A threonine sits in a surface loop of UPF0201 protein HYG87_01205 from Methanobacterium, offering both its side chain and its backbone to a partner. Nearby lie helical residues and another loop bearing serine, proline and leucine. A 72-residue minibinder is modelled against this site. The structures and binding effects described here all come from computation, and none has been measured.

Target sequence: MQCSLKVYTRVNPTEDPEKVKKAITNIFKPGEMEIGSSNITLHAGIDSLLKLKEDLEQRKIRSCARSVMKVQGNKISFMLSKQAALVDVVNLLESDSPLGELEVEITTSDVEGLLNWLAPDIEDDY

Starting binder: SDPRIDAFLEILRPYLSDEGVDMIYRQLQEAFERKPELRERFFRRFRELMQRGAPADEFYDLYLRALAAAAQ

Each design mutates the template, the best binder so far, and is compared with it.

## Design 1: Tyr15 to Trp

The binder's Tyr15, in helix 1, rests against the target's Gln83, Leu86 and Leu99. On mutation to Trp, predicted binding rises. The indole keeps Gln83 and Leu86 but leaves Leu99, and its broader face probably covers this helical patch better. This design becomes the template.

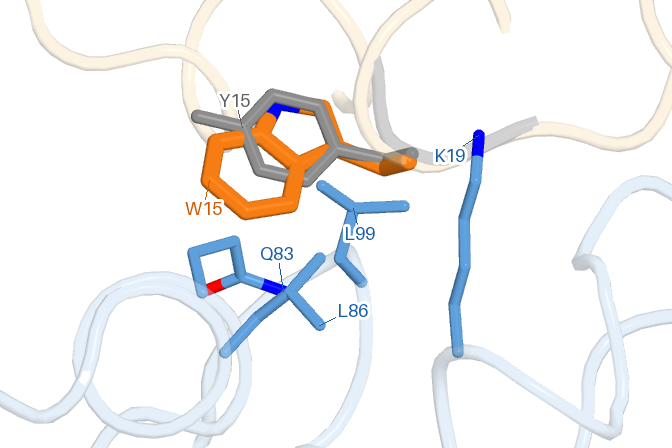
Tyr15 to Trp near the target's Lys19, Gln83, Leu86 and Leu99, with the old side chain gray, the new one orange and target residues blue. Only one of the repeated predictions is pictured each time, with dashes for its possible hydrogen bonds; the discussion ignores those that don't recur across predictions.

## Design 2: Asp61 to Phe

Asp61, in the binder's helix 4, lies against the target's Pro98. With Phe here, the binder appears in the model to bind far less tightly. No reliable binding arrangement emerges, perhaps because this position suits a small polar group better than a bulky ring.

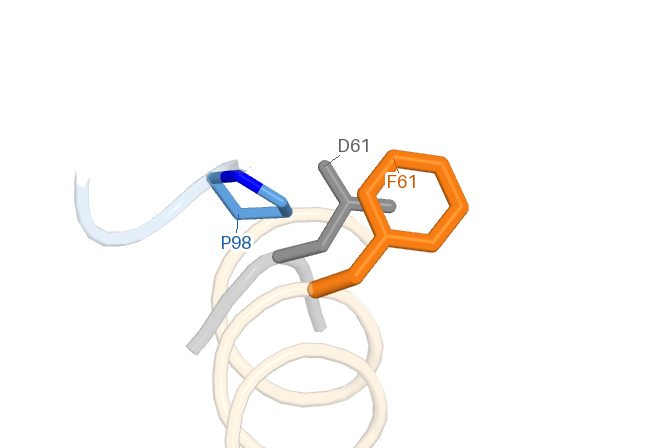
Asp61 to Phe beside the target's Pro98.

## Design 3: Tyr60 to Gly

Tyr60, also in helix 4, hydrogen-bonds to the target's Thr14 and leans on Pro98 and Leu99. For the Gly variant, the interface is predicted to bind much worse. The binder's placement becomes uncertain. Glycine removes a side chain that bridges the target's loops, and it may also loosen the helix.

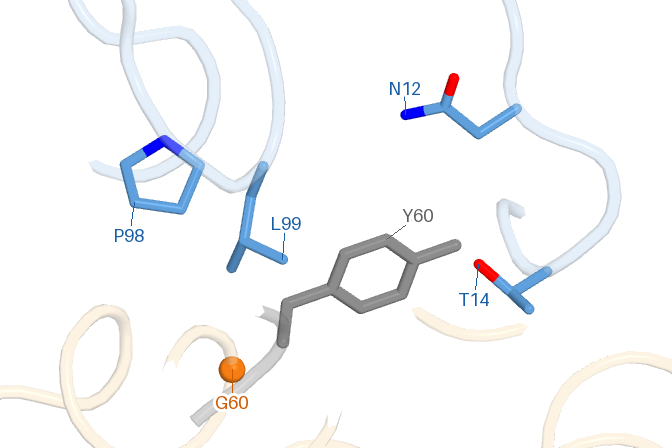
Tyr60 to Gly among the target's Thr14, Pro98 and Leu99.

## Design 4: Asp57 to Ser

Asp57, a turn earlier in helix 4, hydrogen-bonds to the target's Ser97 and touches Pro98 and Leu99. When it becomes Ser, modelled binding drops sharply. No dependable complex results. Serine is shorter and uncharged, so it probably cannot reproduce the carboxylate's bond to Ser97.

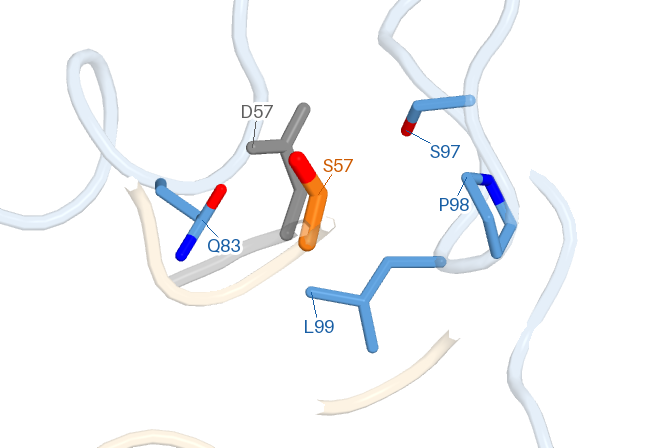
Asp57 to Ser near the target's Ser97, Pro98 and Leu99.

## Design 5: Ala56 to Phe

Ala56, at the start of helix 4, only grazes the target's Leu99. With Phe in its place, the binder is expected to bind more tightly. The ring lies against Gln83 and Leu99, probably filling space that the methyl group left open.

Elsewhere, the binder's Arg13 gains a backbone hydrogen bond to the target's Lys19, and Trp15 now touches and hydrogen-bonds to the target's Glu15. The binder's Met23 leaves the target's Pro13. This design is the new template.

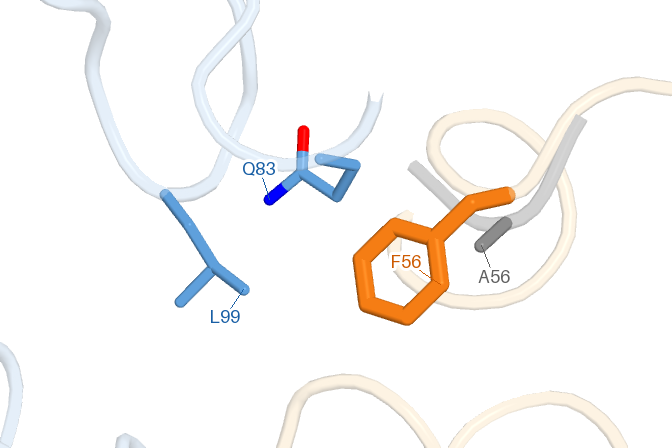
Ala56 to Phe beside the target's Gln83 and Leu99.

## Design 6: Phe56 to Thr

The binder's Phe56 spans the target's Gln83 and Leu99. For the Thr variant, computed binding is far worse. Threonine keeps Gln83 but loses Leu99. The binder's Trp15 trades Gln83 for Leu99 and gains a backbone bond to Asp16, while Met23 returns to Pro13. Its Ser17 loses a hydrogen bond to the Thr14 backbone, and Tyr60 leaves Pro98.

Since alanine serves here in earlier templates, small size cannot be the whole explanation. Threonine's polar, branched side chain may suit both the patch and the helix poorly.

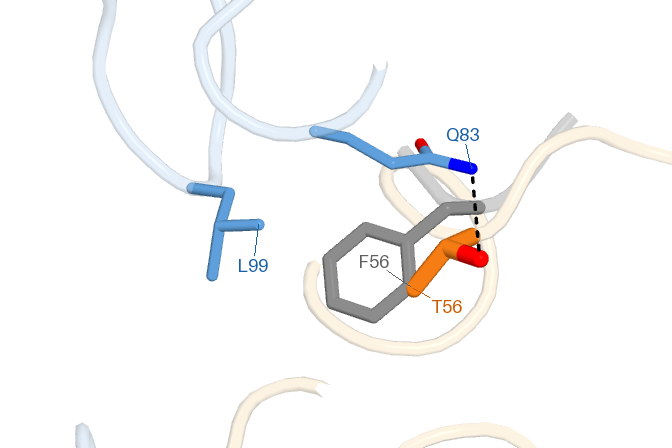
Phe56 to Thr beside the target's Gln83 and Leu99.

## Design 7: Trp15 to Ser

In the current template, Trp15 hydrogen-bonds to the target's Glu15 and nestles against it and Lys19, Val20, Ala23, Lys82, Gln83 and Leu86. On mutation to Ser, predicted binding falls steeply. The binder has no well-defined position, most likely because serine leaves this broad pocket nearly empty.

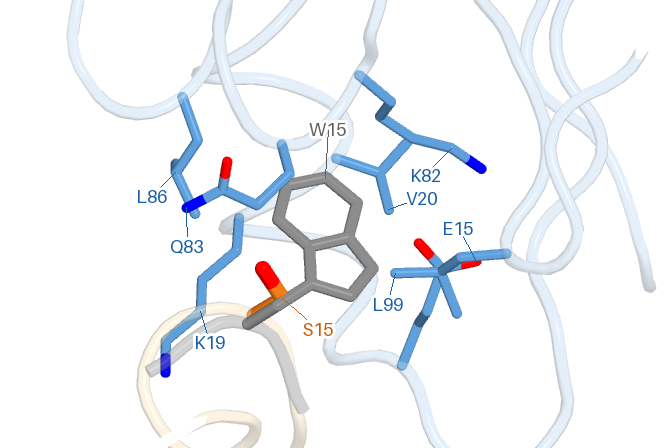
Trp15 to Ser among the target's Glu15, Lys19, Val20, Lys82, Gln83 and Leu86.

## Design 8: Gly20 to His

Gly20, in the binder's helix 2, just brushes the target's Thr14. With His here, the binder appears to bind much less tightly in the model. No trustworthy arrangement is found. Having no side chain probably lets the helix approach the target's loop more closely than an imidazole would allow.

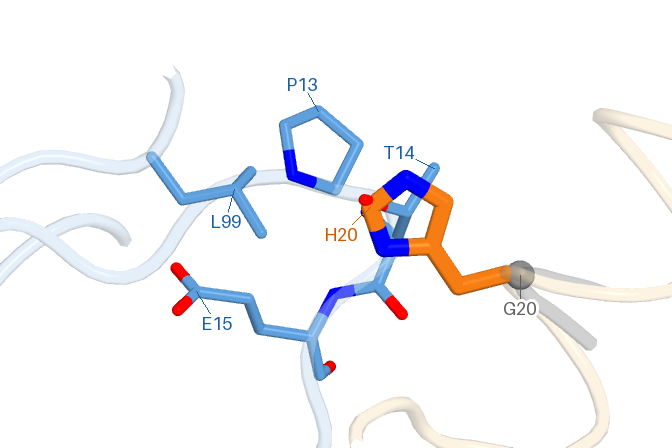
Gly20 to His, with the variant overlaid on the template's pose, near the target's Pro13, Thr14 and Glu15.

## Design 9: Arg13 to Trp and Trp15 to His

In helix 1, Arg13 makes a backbone hydrogen bond to the target's Lys19, while Trp15 bonds to Glu15 and fills the pocket between Lys19 and Leu86. For the variant with Trp13 and His15, the interface is predicted to bind far worse. Its geometry is unresolved. Histidine may be too small and polar for the pocket, but the two mutations' effects cannot be separated.

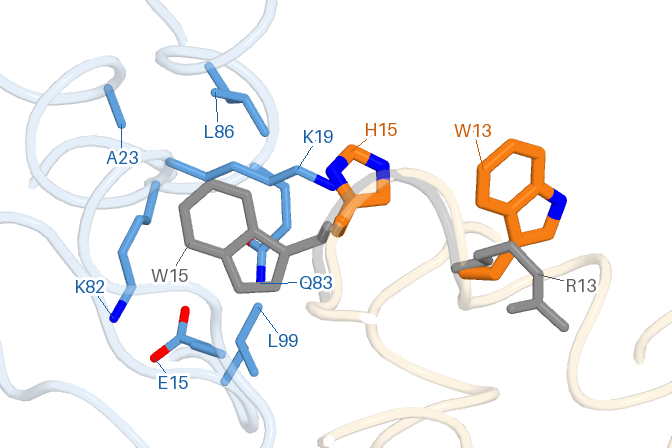
Trp15 to His and Arg13 to Trp near the target's Glu15, Lys19, Gln83 and Leu86.

## Design 10: Ser17 to Asn

Ser17, in the loop after helix 1, pairs backbone to backbone with the target's Thr14, bonds to that backbone through its hydroxyl, and touches Asp16. When it becomes Asn, binding drops greatly, according to the model. The binder finds no convincing placement. The longer amide probably cannot fit where the hydroxyl does.

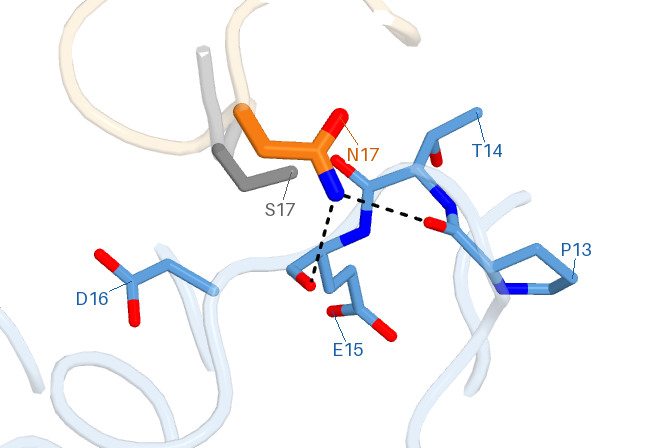
Ser17 to Asn beside the target's Thr14, Glu15 and Asp16.

## Design 11: Arg4 to Glu and Asp61 to Asn

Arg4, in helix 1, has no lasting contact with the target, and Asp61 now only skims Pro98. With Glu4 and Asn61, the binder is predicted to bind more tightly. Asn61 settles against Pro98, the binder's Asp57 adds packing against Ser97, and Glu4 stays clear of the interface. A neutral amide may sit more comfortably by proline than a carboxylate does, although neither mutation is tested alone. Both enter the template.

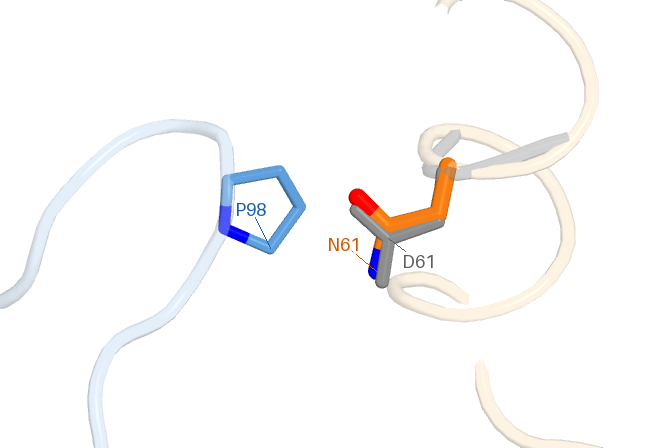
Asp61 to Asn beside the target's Pro98.

## Design 12: Pro55 to Asp

Pro55, in the loop leading into helix 4, makes no persistent target contact. For the Asp variant, the modelled interface binds better. Asp55 makes none either, so contacts do not explain the gain. Aspartate often caps the start of a helix and might steady this one. The mutation is carried forward.

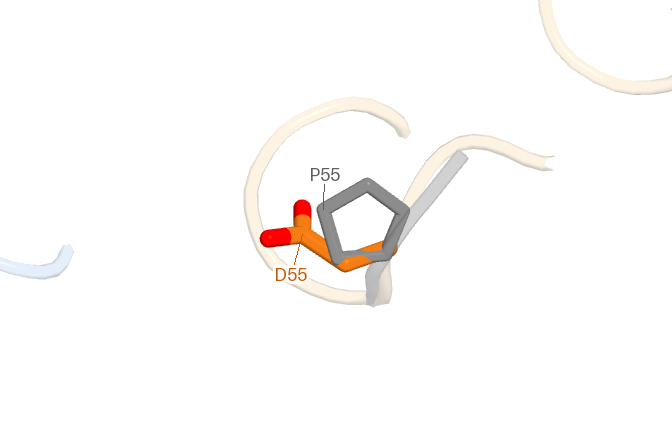
Pro55 to Asp, with no target residue near enough to be drawn.

## Design 13: Gly20 to Glu

The binder's Gly20 still touches the target's Thr14 only lightly. On mutation to Glu, predicted binding falls sharply. The complex is poorly defined. As with histidine, crowding is a likely cause, and the charge may also be unwelcome near the target's Glu15 and Asp16.

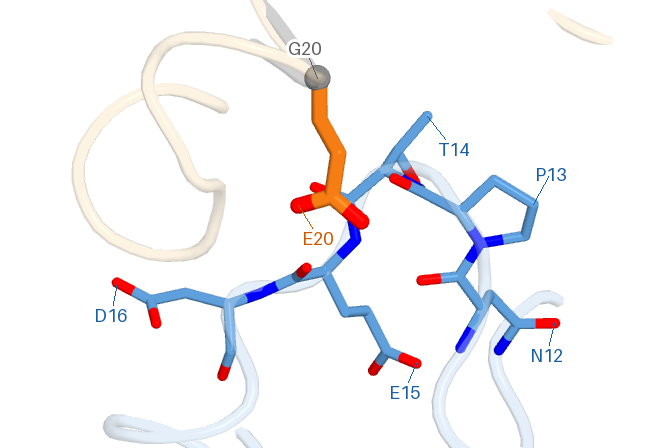
Gly20 to Glu, with the variant overlaid on the template's pose, near the target's Thr14, Glu15 and Asp16.

## Design 14: Phe56 to Tyr

Phe56 lies against the target's Gln83 and Leu99. With Tyr here, the binder is expected to bind far less tightly. The model cannot place it reliably. Only a hydroxyl has been added, which suggests that the ring's tip has no room or no partner for a polar group.

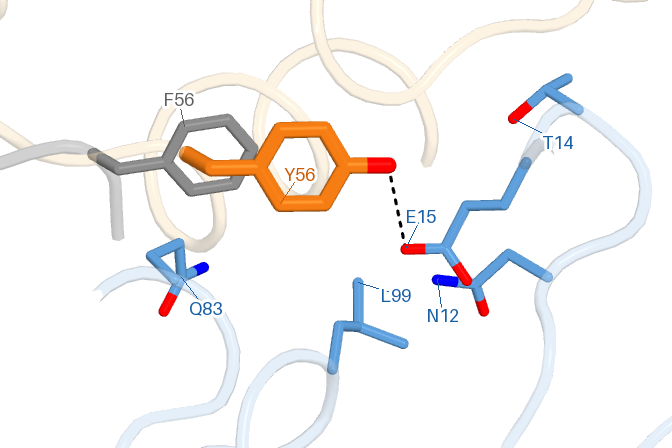
Phe56 to Tyr near the target's Thr14, Glu15, Gln83 and Leu99.

## Design 15: Phe56 to Asn

This mutation replaces the same ring, with its contacts to the target's Gln83 and Leu99. For the Asn variant, computed binding is much worse. No clear binding mode appears. Together with Thr and Tyr, this suggests that position 56 needs a nonpolar side chain.

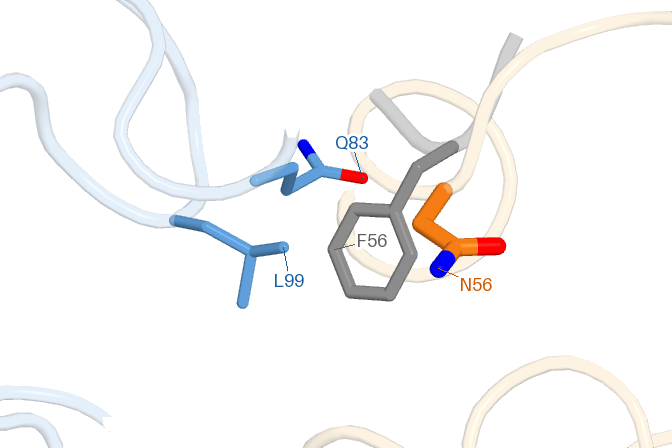
Phe56 to Asn beside the target's Gln83 and Leu99.

## Design 16: Gly20 to Ala and Tyr60 to Val

Gly20 grazes the target's Thr14, while Tyr60 hydrogen-bonds to it and rests on Pro98 and Leu99. When they become Ala and Val, predicted binding drops steeply. The binder adopts a different pose, with Ala20 on the target's Val87 and Val60 on Val89. Crowding at position 20, loss of the tyrosine bridge, or both could be responsible.

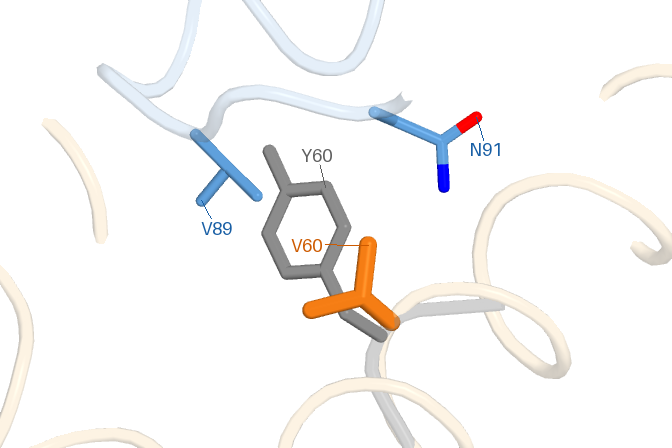
Tyr60 to Val, with the old binder overlaid on the new pose, near the target's Val89 and Asn91.

## Design 17: Trp15 to Phe

The binder's Trp15 bonds to the target's Glu15 and lies in the pocket lined by Lys19, Val20, Ala23, Lys82, Gln83 and Leu86. With Phe, the binder appears in the model to bind less tightly. The ring retains only Gln83 and Leu86, although the binder's Leu16 picks up contact with Glu15. Phenylalanine is smaller and lacks the indole NH, which probably accounts for the loss. The template keeps Trp15.

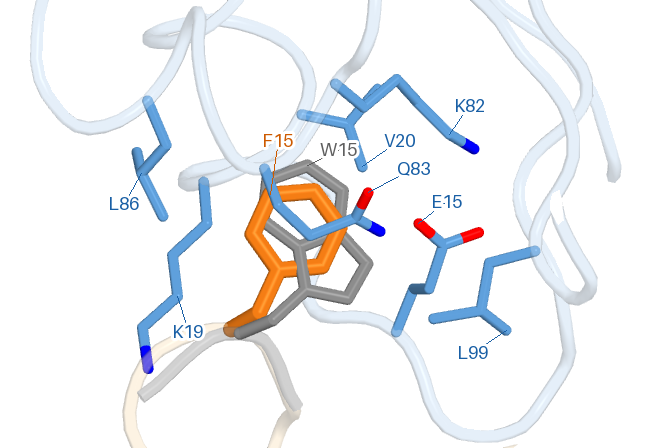
Trp15 to Phe among the target's Glu15, Lys19, Val20, Lys82, Gln83 and Leu86.

## What the target favors

The best binder is design 12, which combines Arg4 to Glu, Tyr15 to Trp, Pro55 to Asp, Ala56 to Phe and Asp61 to Asn. It is predicted to bind far better than the starting binder, and its interface is modelled with confidence.

Final binder: SDPEIDAFLEILRPWLSDEGVDMIYRQLQEAFERKPELRERFFRRFRELMQRGADFDEFYNLYLRALAAAAQ

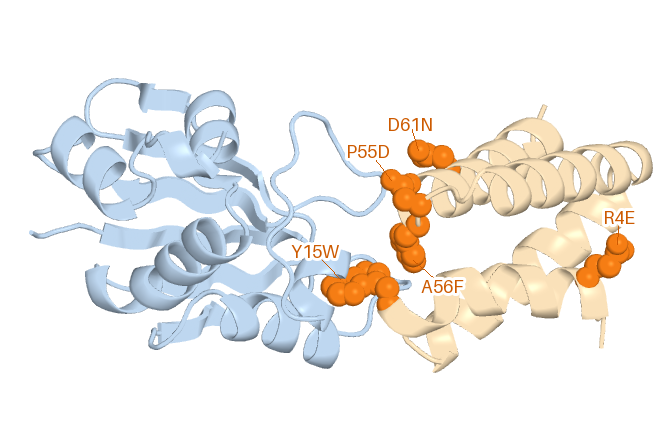
The final complex, with the target pale blue, the binder pale orange and side chains that differ from the start as orange spheres.

The predictions favor three aromatic anchors on the binder. Trp15 supplies a broad ring for the target's helical pocket and a hydrogen bond to Glu15. Phe56 gives Gln83 and Leu99 a nonpolar face, and Tyr60 links Thr14 to Pro98 and Leu99.

Around these, the models favor close polar contacts. The binder's Arg13, Pro14 and Leu16 make backbone hydrogen bonds to the target's Lys19, Ser17 bonds to Thr14 with Leu16 and Ile24 packed alongside, and Asp57 bonds to Ser97. Position 61 seems to suit a small polar residue, and Asp55 helps without a steady target contact.

The changes to avoid, by these predictions, are smaller side chains at binder positions 15, 57 and 60, polar groups at 56, a bulky ring at 61, and added bulk at Ser17 or Gly20, where the binder meets the target's threonine loop.